A loop glutamate, approached by both antibody chains at once, marked this binding site on HPr, a phosphoryl transfer protein from Bacillaceae. The structures and binding effects described here were predicted by a model, and none was measured in an experiment.

Target: MKLTVQKPIFADAASQFVNTASKYNATILLKKDHWVVDSKSLLGVLALALQPGQEVDITFEGEGSDAFAQELVDAGLFAK

Starting antibody Fv: VH: QVQLVQSGAEVKKPGASVKVSCKASGYIFIFYFHHWVRQAPGQGLEWMGRIGRQESLLKYAPRLQDRVTMTRDTSTSTVYMELSSLRSEDTAVYYCARGDEEPPFAIAYWGQGTTVTVSS VL: DVVMTQSPLSLPVTLGQPASISCKSSQSLLDDEGDNQLNWFQQRPGQSPRRLIYEASNRASGVPDRFSGSGSGTDFTLKISRVEAEDVGVYYCMQNFVAPYTFGQGTRLEIK

Computed backbone of the complex, before any changes:
Amino acid sequence: MKLTVQKPIFADAASQFVNTASKYNATILLKKDHWVVDSKSLLGVLALALQPGQEVDITFEGEGSDAFAQELVDAGLFAK
Amino acid sequence: QVQLVQSGAEVKKPGASVKVSCKASGYIFIFYFHHWVRQAPGQGLEWMGRIGRQESLLKYAPRLQDRVTMTRDTSTSTVYMELSSLRSEDTAVYYCARGDEEPPFAIAYWGQGTTVTVSS
Amino acid sequence: DVVMTQSPLSLPVTLGQPASISCKSSQSLLDDEGDNQLNWFQQRPGQSPRRLIYEASNRASGVPDRFSGSGSGTDFTLKISRVEAEDVGVYYCMQNFVAPYTFGQGTRLEIK
């Protein structure tokens, strides 16, 4: 699924993202351009250096992507 | 041109280990998952595991997780599969495979296979 | 584990005739984005598998258009509109919805 970054994803925002992803048992990929990282890895998420206005693609192994996307939107981290 | 070139055939005794290599070329190695799949003589395909860019993306088939180790070397664009405590039922052709860009967990390309024979 | 069941396991076909292979999964392979995580591979005698179809219905690059995939959820079909001699081999479905990824038993296609 595609989401737009709403705030810089570092420090508390990066931790909030990773903690939200970690609530799910699925493997969750966070992709920017061709770079694919584990959404549950703080170092991986920080390495993408996500800035407002950038598009990302989030891929779930299994179910849960709609719920996860909604949590990220509700947290003000991303928009649909 | 995507290529996956595997190491040569191996003959092993029960209880030994085998390490198969798979050299990748024609694409940016760290953008893709790699898989190992095996096929016993005259039988179907069994997925053994996948390895991604990060160690946390490594996943093994539960039936093999105690005996299989997958590693990679990004400097040589090579993936490895090591299977320990070999048994006669581990006799198979072992394939490495590259994942897809979309969807990332699918298998898109296959190596030529490596025959591993386990005999007493 | 997701069990993948193919039928038939053996499929003798006359050249130029259609062929159809069924694959059923023990659970839905449809993800939240509406994509089925189901693949079809062809393995010709003595060769490595080759991808034919991904996401149930998308032909991989270089695959002839006589191959098509259909289905959703738990029921999937691979069709060959007109079988050619080069189509001899074993066909496998595979799910990549959830690890461990699993294959069907294979369908052996032969020319009679």
């Amino acid at each position: 699924m595609k989401l737009t970054v709403q705030k810089p994803i570092f420090a508390d925002a990066a931790s909030q993202f990773v903690n939200t992803a970690s609530k799910y048992n699925a493997t969750i990929l966070l992709k920017k351009d061709h770079w694919v990282v584990d959404s549950k890895s703080l170092l991986g998420v920080l390495a993408l250096a996500l800035q407002p206005g950038q598009e990302v693609d989030i891929t779930f192994e299994g179910e849960g992507s709609d719920a996860f996307a909604q949590e990220l939107v509700d947290a003000g981290l991303f928009a649909k | 041109q995507v290529q996956l070139v595997q190491s040569g055939a191996e003959v092993k005794k029960p209880g030994a280990s085998v390490k198969v290599s798979c050299k990748a070329s024609g694409y940016i190695f760290i953008f893709y998952f790699h898989h190992w799949v095996r096929q016993a003589p005259g039988q179907g395909l069994e997925w053994m595991g996948r390895i991604g860019r990060q160690e946390s993306l490594l996943k093994y088939a539960p039936r093999l997780q105690d005996r299989v180790t997958m590693t990679r070397d990004t400097s040589t664009s090579t993936v490895y599969m090591e299977l320990s405590s070999l048994r006669s039922e581990d006799t198979a052709v072992y394939y490495c495979a590259r994942g897809d860009e979309e969807p990332p967990f699918a298998i898109a390309y296959w190596g030529q296979g490596t025959t591993v024979t386990v005999s007493s | 584990d997701v069990v993948m069941t193919q039928s038939p396991l053996s499929l003798p076909v006359t050249l130029g005739q259609p062929a159809s292979i069924s694959c059923k999964s023990s659970q839905s392979l449809l993800d939240d984005e509406g994509d089925n995580q189901l693949n079809w591979f062809q393995q010709r005698p003595g060769q490595s598998p080759r991808r034919l179809i991904y996401e149930a219905s998308n032909r991989a690059s270089g695959v002839p258009d006589r191959f098509s995939g259909s289905g959703s959820g738990t029921d999937f079909t691979l069709k060959i509109s007109r079988v050619e001699a080069e189509d001899v081999g074993v066909y496998y479905c595979m799910q990549n919805f959830v690890a461990p990824y699993t294959f069907g038993q294979g369908t052996r296609l032969e020319i009679k």

Antibody residues carry the prefix HC (heavy chain) or LC (light chain), and unprefixed residues belong to the target. Numbering is sequential along each chain.

That glutamate, Glu61, began with salt bridges to HC Arg50 and HC Lys59 and a hydrogen bond to LC Tyr101. The HC also covered strand residues including Leu29, Trp35, Val37 and Asp38, while the LC reached Met1 and the stretch from Gly62 to Asp66.

## Mutant 1: LC Y101E

The swap LC Y101E, in CDR-L3, ranked about level with the starting design and was not kept. The tyrosine had rested against Glu61 and hydrogen-bonded to it, whereas the glutamate found no lasting partner. HC Glu101 also lost its salt bridge to Lys31. The contacts did not explain why these losses cost so little.

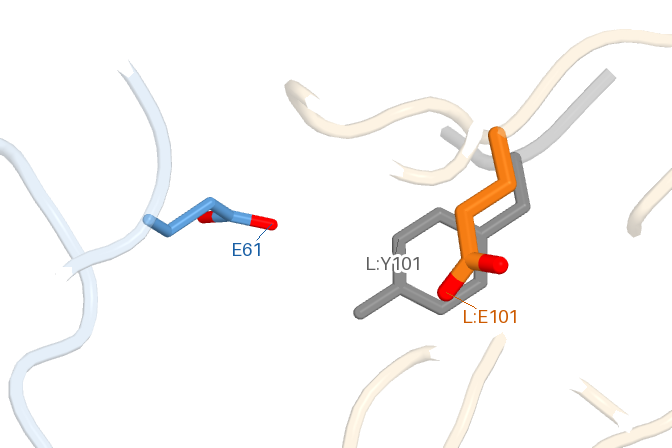
LC Y101E beside Glu61, with the old side chain in gray, the new one in orange and the target in blue. Only one of the repeated predictions is pictured each time, with dashes for its possible hydrogen bonds; the text counts only contacts that most of the models share.

## Mutant 2: LC E33R

Reversing a charge in CDR-L1 with LC E33R scored much like the start, which remained the best design so far. The glutamate had lain against Met1 and hydrogen-bonded to its backbone, close to the like charge of Asp57. Arginine only grazed Met1, Asp57 and Thr59. Relief from repulsion may have offset the lost contacts, or the position may have mattered little.

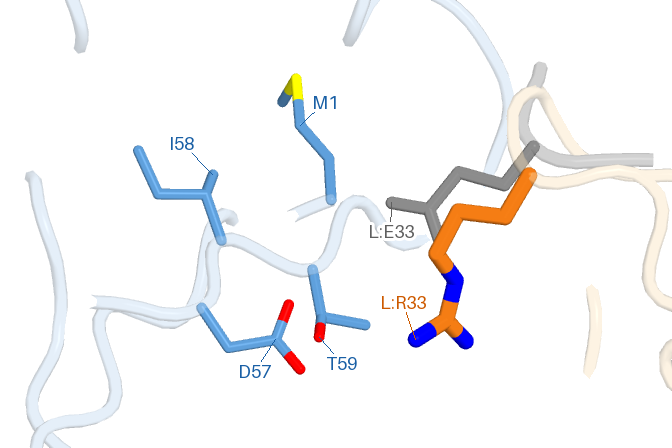
LC E33R with Met1, Asp57, Ile58 and Thr59.

## Mutant 3: HC F31L and LC F97L

Together, HC F31L in CDR-H1 and LC F97L in CDR-L3 were predicted to bind worse, and both were dropped. HC Leu31 kept the phenylalanine's packing against His34 and Trp35. LC Leu97, however, lost both the packing and the backbone-to-backbone hydrogen bond at Gly62, and merely brushed Glu61. LC Asp32 let go of Asp66, and HC Glu101 lost its backbone hydrogen bond to Lys31. The local changes pointed toward the LC swap, but neither was tested alone.

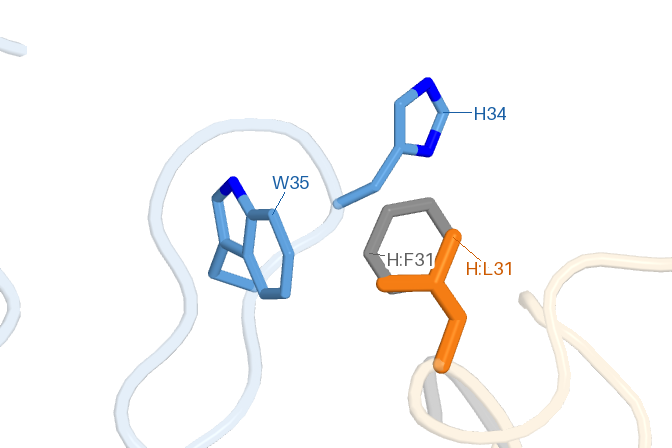
HC F31L with His34 and Trp35.

## Mutant 4: HC R53S

HC R53S, in CDR-H2, ranked higher than the start and became the best design so far. Arginine had leaned on Trp35, while serine instead hydrogen-bonded to the backbone of Val36. A short hydroxyl side chain can meet a strand's backbone while giving up little freedom of movement, which probably suited this spot better than a long, flexible cation did.

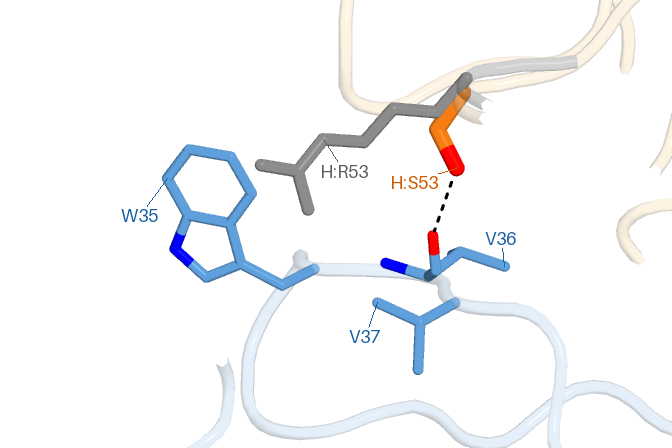
HC R53S with Trp35, Val36 and Val37.

## Mutant 5: HC F33I

With HC F33I in CDR-H1, the mutant scored far below the best design so far and was discarded. Phenylalanine had pressed against Leu29, which isoleucine scarcely reached. Across the interface, LC Asp32 lost its packing and hydrogen bond at Asp66. Both side chains are hydrophobic, so the ring's reach and shape were likely what counted.

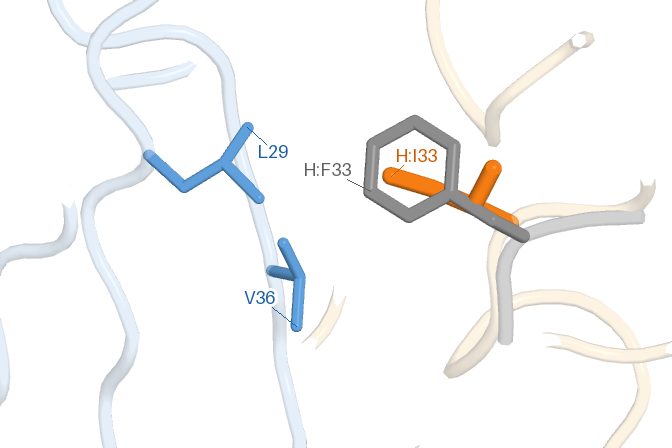
HC F33I with Leu29 and Val36.

## Mutant 6: LC E33T

LC E33T left the ranking essentially unchanged and was not carried forward. Threonine still rested on Met1 but lacked the glutamate's hydrogen bond to its backbone, and HC Phe105 slipped off Thr27. As with arginine at this CDR-L1 position, the bond to Met1 appeared dispensable.

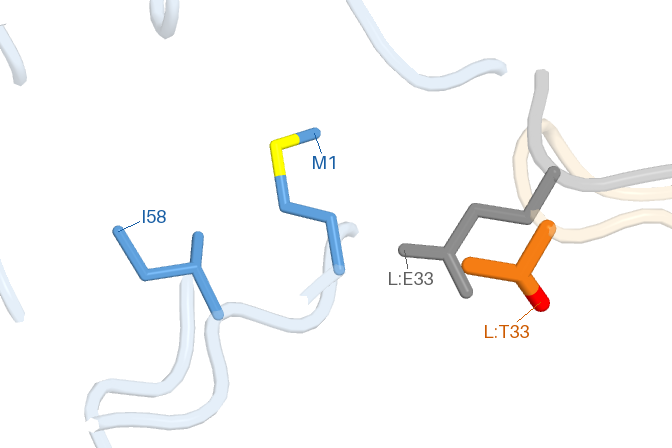
LC E33T with Met1 and Ile58.

## Mutant 7: HC Q54H

The CDR-H2 swap HC Q54H was predicted to destabilize the complex, so glutamine stayed. It had lain against Val37 while hydrogen-bonding to Ser41 and the backbone of Asp38. Histidine retained only the Val37 contact. Although polar, its rigid ring presumably could not place a donor or acceptor where the flexible amide had.

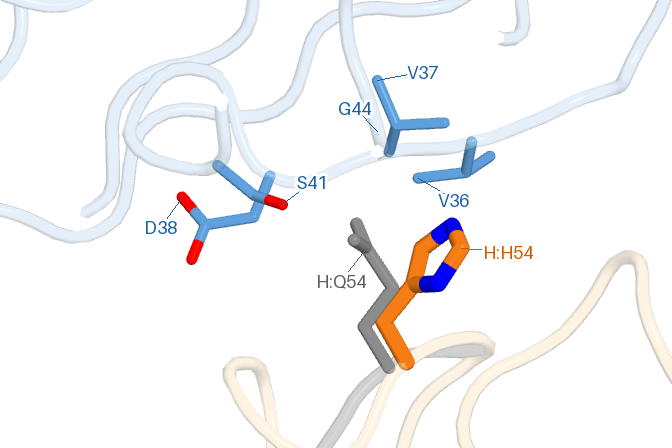
HC Q54H with Val37, Asp38, Ser41 and their neighbors.

## Mutant 8: HC Q54L

At the same position, HC Q54L ranked far lower than the best design so far and was set aside. Leucine preserved the Val37 packing, but its hydrocarbon side chain could not bond to Asp38 or Ser41. The salt bridge from HC Glu101 to Lys31 also disappeared. Covering polar groups without offering them a partner is costly, which may be why leucine fared worse than histidine.

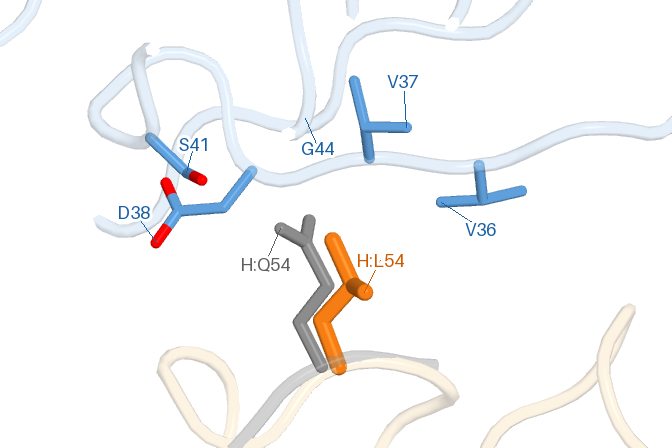
HC Q54L with Val37, Asp38, Ser41 and their neighbors.

## Mutant 9: HC S56W

HC S56W, also in CDR-H2, was predicted to bind much worse and was rejected. Serine had hydrogen-bonded to Asp38, whereas tryptophan made no persistent contact with the target. Nearby HC Gln54 lost its bonds to Ser41 and the Asp38 backbone as well. The bulky indole probably did not fit, and so disturbed the surrounding polar network.

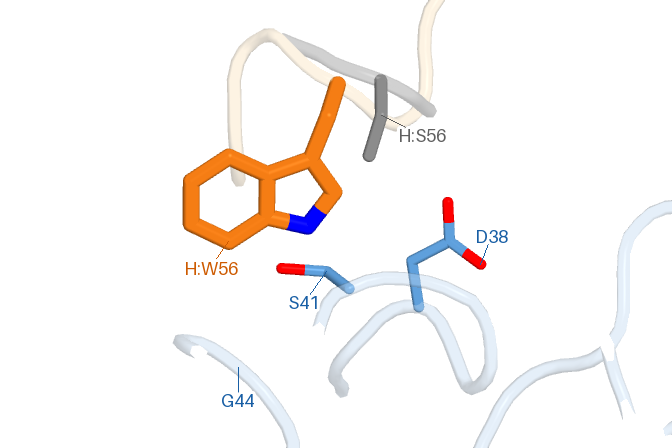
HC S56W with Asp38, Ser41 and Gly44.

## Mutant 10: LC V98Q

LC V98Q, in CDR-L3, scored on a par with the best design so far, and valine was retained. Old and new side chains alike only skimmed Glu61. The added amide gained no hydrogen bond to the target, consistent with a position on the fringe of the interface.

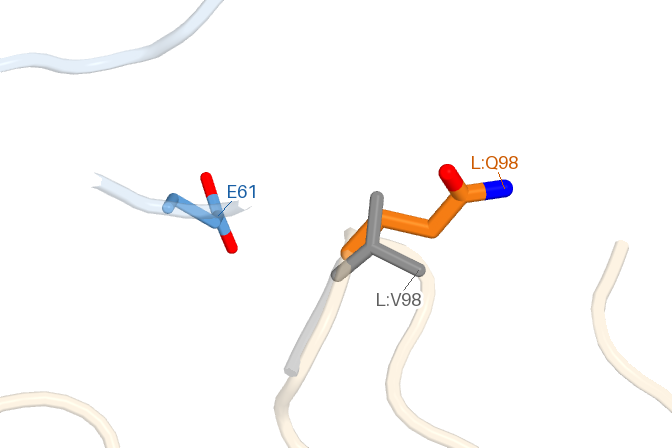
LC V98Q with Glu61.

## Mutant 11: HC F105L and LC Q37K

Pairing HC F105L in CDR-H3 with LC Q37K in CDR-L1 was predicted to stabilize the complex, and both swaps joined HC R53S in the best design so far. Phenylalanine had spread over Thr27, Leu29, Thr59 and Glu61, of which leucine kept Leu29 and Glu61. Neither residue at LC 37 steadily touched the target, and LC Ala99 lost its backbone hydrogen bond to Glu61.

These shrinking contacts did not explain the gain. Leucine may have fitted more easily, or lysine may have complemented the acidic site from a distance, but the two swaps were never separated.

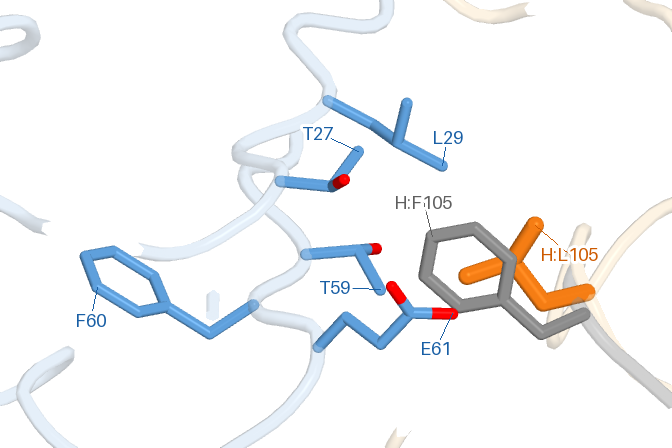
HC F105L with Thr27, Leu29, Thr59, Phe60 and Glu61.

## Mutant 12: HC Q54E and LC D35N

HC Q54E combined with LC D35N ranked about the same as the best design so far, and neither was adopted. Glutamate gave up the Val37 packing but kept the hydrogen bonds to Ser41 and the Asp38 backbone. LC 35, in CDR-L1, had no stable target contact before or after. Set beside histidine and leucine, this suggested that HC 54 depended mainly on its hydrogen bonds, although the second swap could have masked an effect.

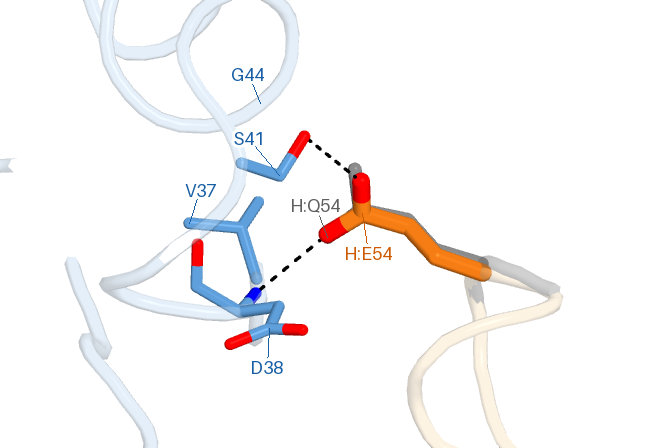
HC Q54E with Val37, Asp38, Ser41 and Gly44.

## Mutant 13: HC P103R

HC P103R, in CDR-H3, scored above the best design so far and was carried forward. Neither proline nor arginine held a lasting contact with the target. Next door, HC Glu102 no longer sat close to the like charge of Asp57, while HC Pro104 left Thr59. HC Lys59 also lost its salt bridge to Glu61. The benefit was presumably indirect: removing proline may have let the loop shift and ease a repulsion, and the added positive charge may have suited the acidic surface.

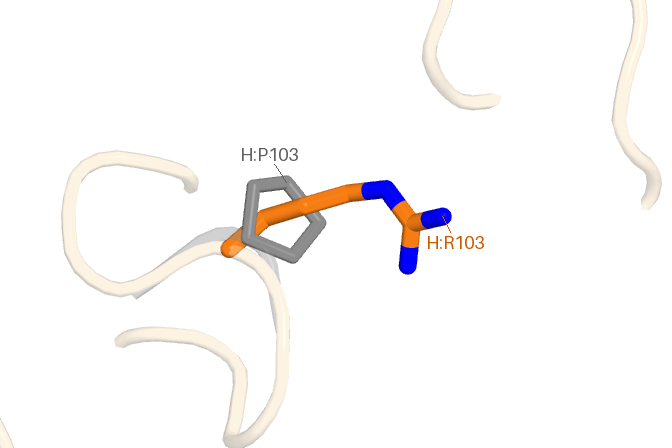
HC P103R, with no target residue near enough to be drawn.

## Mutant 14: HC L57H

In CDR-H2, HC L57H was predicted to destabilize the complex severely and was not kept. Leucine had covered Leu29 and Asp38. Histidine left Leu29, lay against Val37 and Asp38, and hydrogen-bonded to the Asp38 backbone. HC Ser56 gained packing with Asp38, as did HC Leu105 with Thr59, but the bonds from HC Ser53 to Val36 and from HC Gln54 to Ser41 broke. The new contacts apparently could not repay the loss of those bonds and of hydrophobic cover on Leu29.

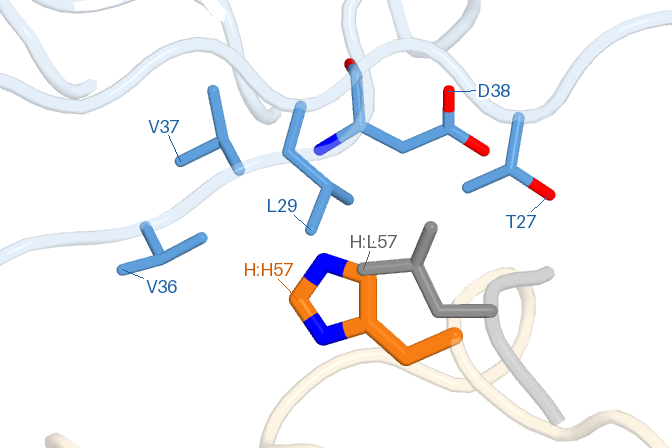
HC L57H with Thr27, Leu29, Val36, Val37 and Asp38.

## Mutant 15: LC E33D

Shortening the side chain with LC E33D made no clear difference to predicted binding, so glutamate remained. Aspartate preserved the packing against Met1 and the hydrogen bond to its backbone, while coming near the like charge of Asp66. Basic, neutral and acidic residues had now all ranked alike here, suggesting a tolerant position.

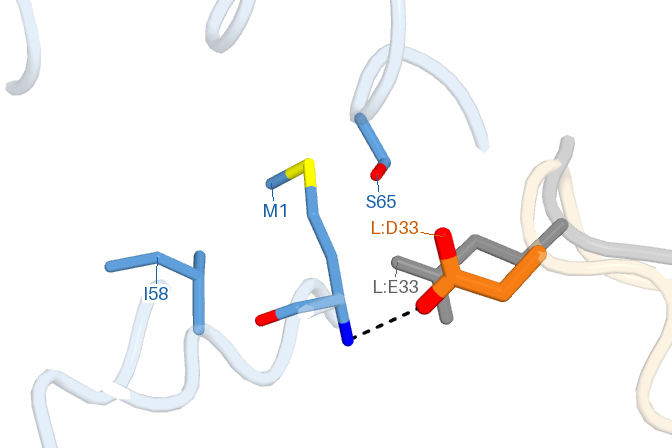
LC E33D with Met1, Ile58 and Ser65.

## Mutant 16: HC K59M and LC V98Y

The mutant carrying HC K59M in CDR-H2 and LC V98Y in CDR-L3 scored level with the best design so far and did not replace it. The lysine, already without its salt bridge, had only brushed Thr27, and methionine lightly touched Thr27 and Glu61. Where valine had skimmed Glu61 and Gly62, tyrosine settled on Gly62 and hydrogen-bonded to Glu63. HC Leu105 also reached Thr59. Either these extra contacts were worth little, or the two swaps offset each other.

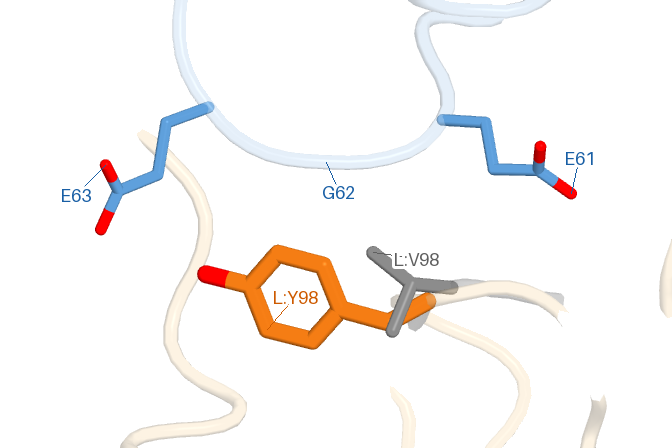
LC V98Y with Glu61, Gly62 and Glu63.

## What the target wants from a binder

The overall best was mutant 13, which carried HC R53S, HC P103R, HC F105L and LC Q37K. It ranked far higher than the start, and its interface was predicted with confidence.

Final design: VH: QVQLVQSGAEVKKPGASVKVSCKASGYIFIFYFHHWVRQAPGQGLEWMGRIGSQESLLKYAPRLQDRVTMTRDTSTSTVYMELSSLRSEDTAVYYCARGDEERPLAIAYWGQGTTVTVSS VL: DVVMTQSPLSLPVTLGQPASISCKSSQSLLDDEGDNKLNWFQQRPGQSPRRLIYEASNRASGVPDRFSGSGSGTDFTLKISRVEAEDVGVYYCMQNFVAPYTFGQGTRLEIK

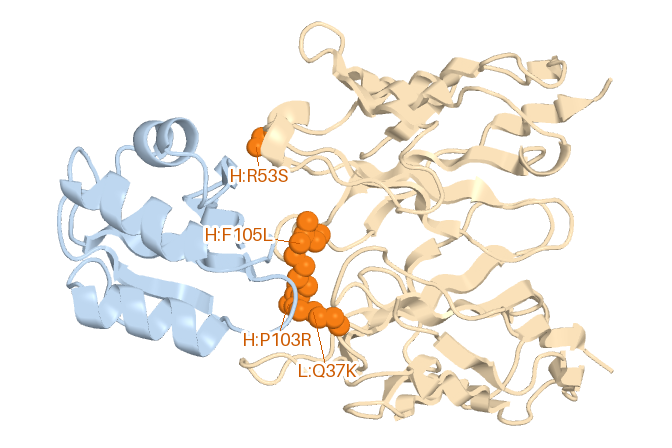
The whole final complex, with the target in pale blue, the binder in pale orange and the side chains that differ from the start as orange spheres.

The predictions favored hydrophobic cover over Leu29, with an aromatic ring at HC 33 and leucine at HC 57, joined by HC Pro104 and HC Leu105. From Val36 to Ser41, they favored well-placed polar side chains: serine at HC 53 and HC 56, and glutamine, or possibly glutamate, at HC 54. Both swaps that added a cation away from direct contact appeared in higher-ranking mutants, though charge was never isolated as the cause.

Around this core, the best design kept HC Phe31 against His34 and Trp35, HC Arg50 paired with Glu61, LC Phe97 on Gly62, and LC Asp32 bonded to the backbone from Gly64 to Asp66. None of these was tested alone. LC 33, LC 98 and LC 101 tolerated the replacements tried.

The predictions disfavored trading the HC 33 ring for a smaller branched side chain, shrinking HC Phe31 and LC Phe97 together, adding bulk at HC 56, and putting a polar ring at HC 57. They also disfavored side chains at HC 54 that kept the Val37 packing but gave up the hydrogen bonds to Asp38 and Ser41.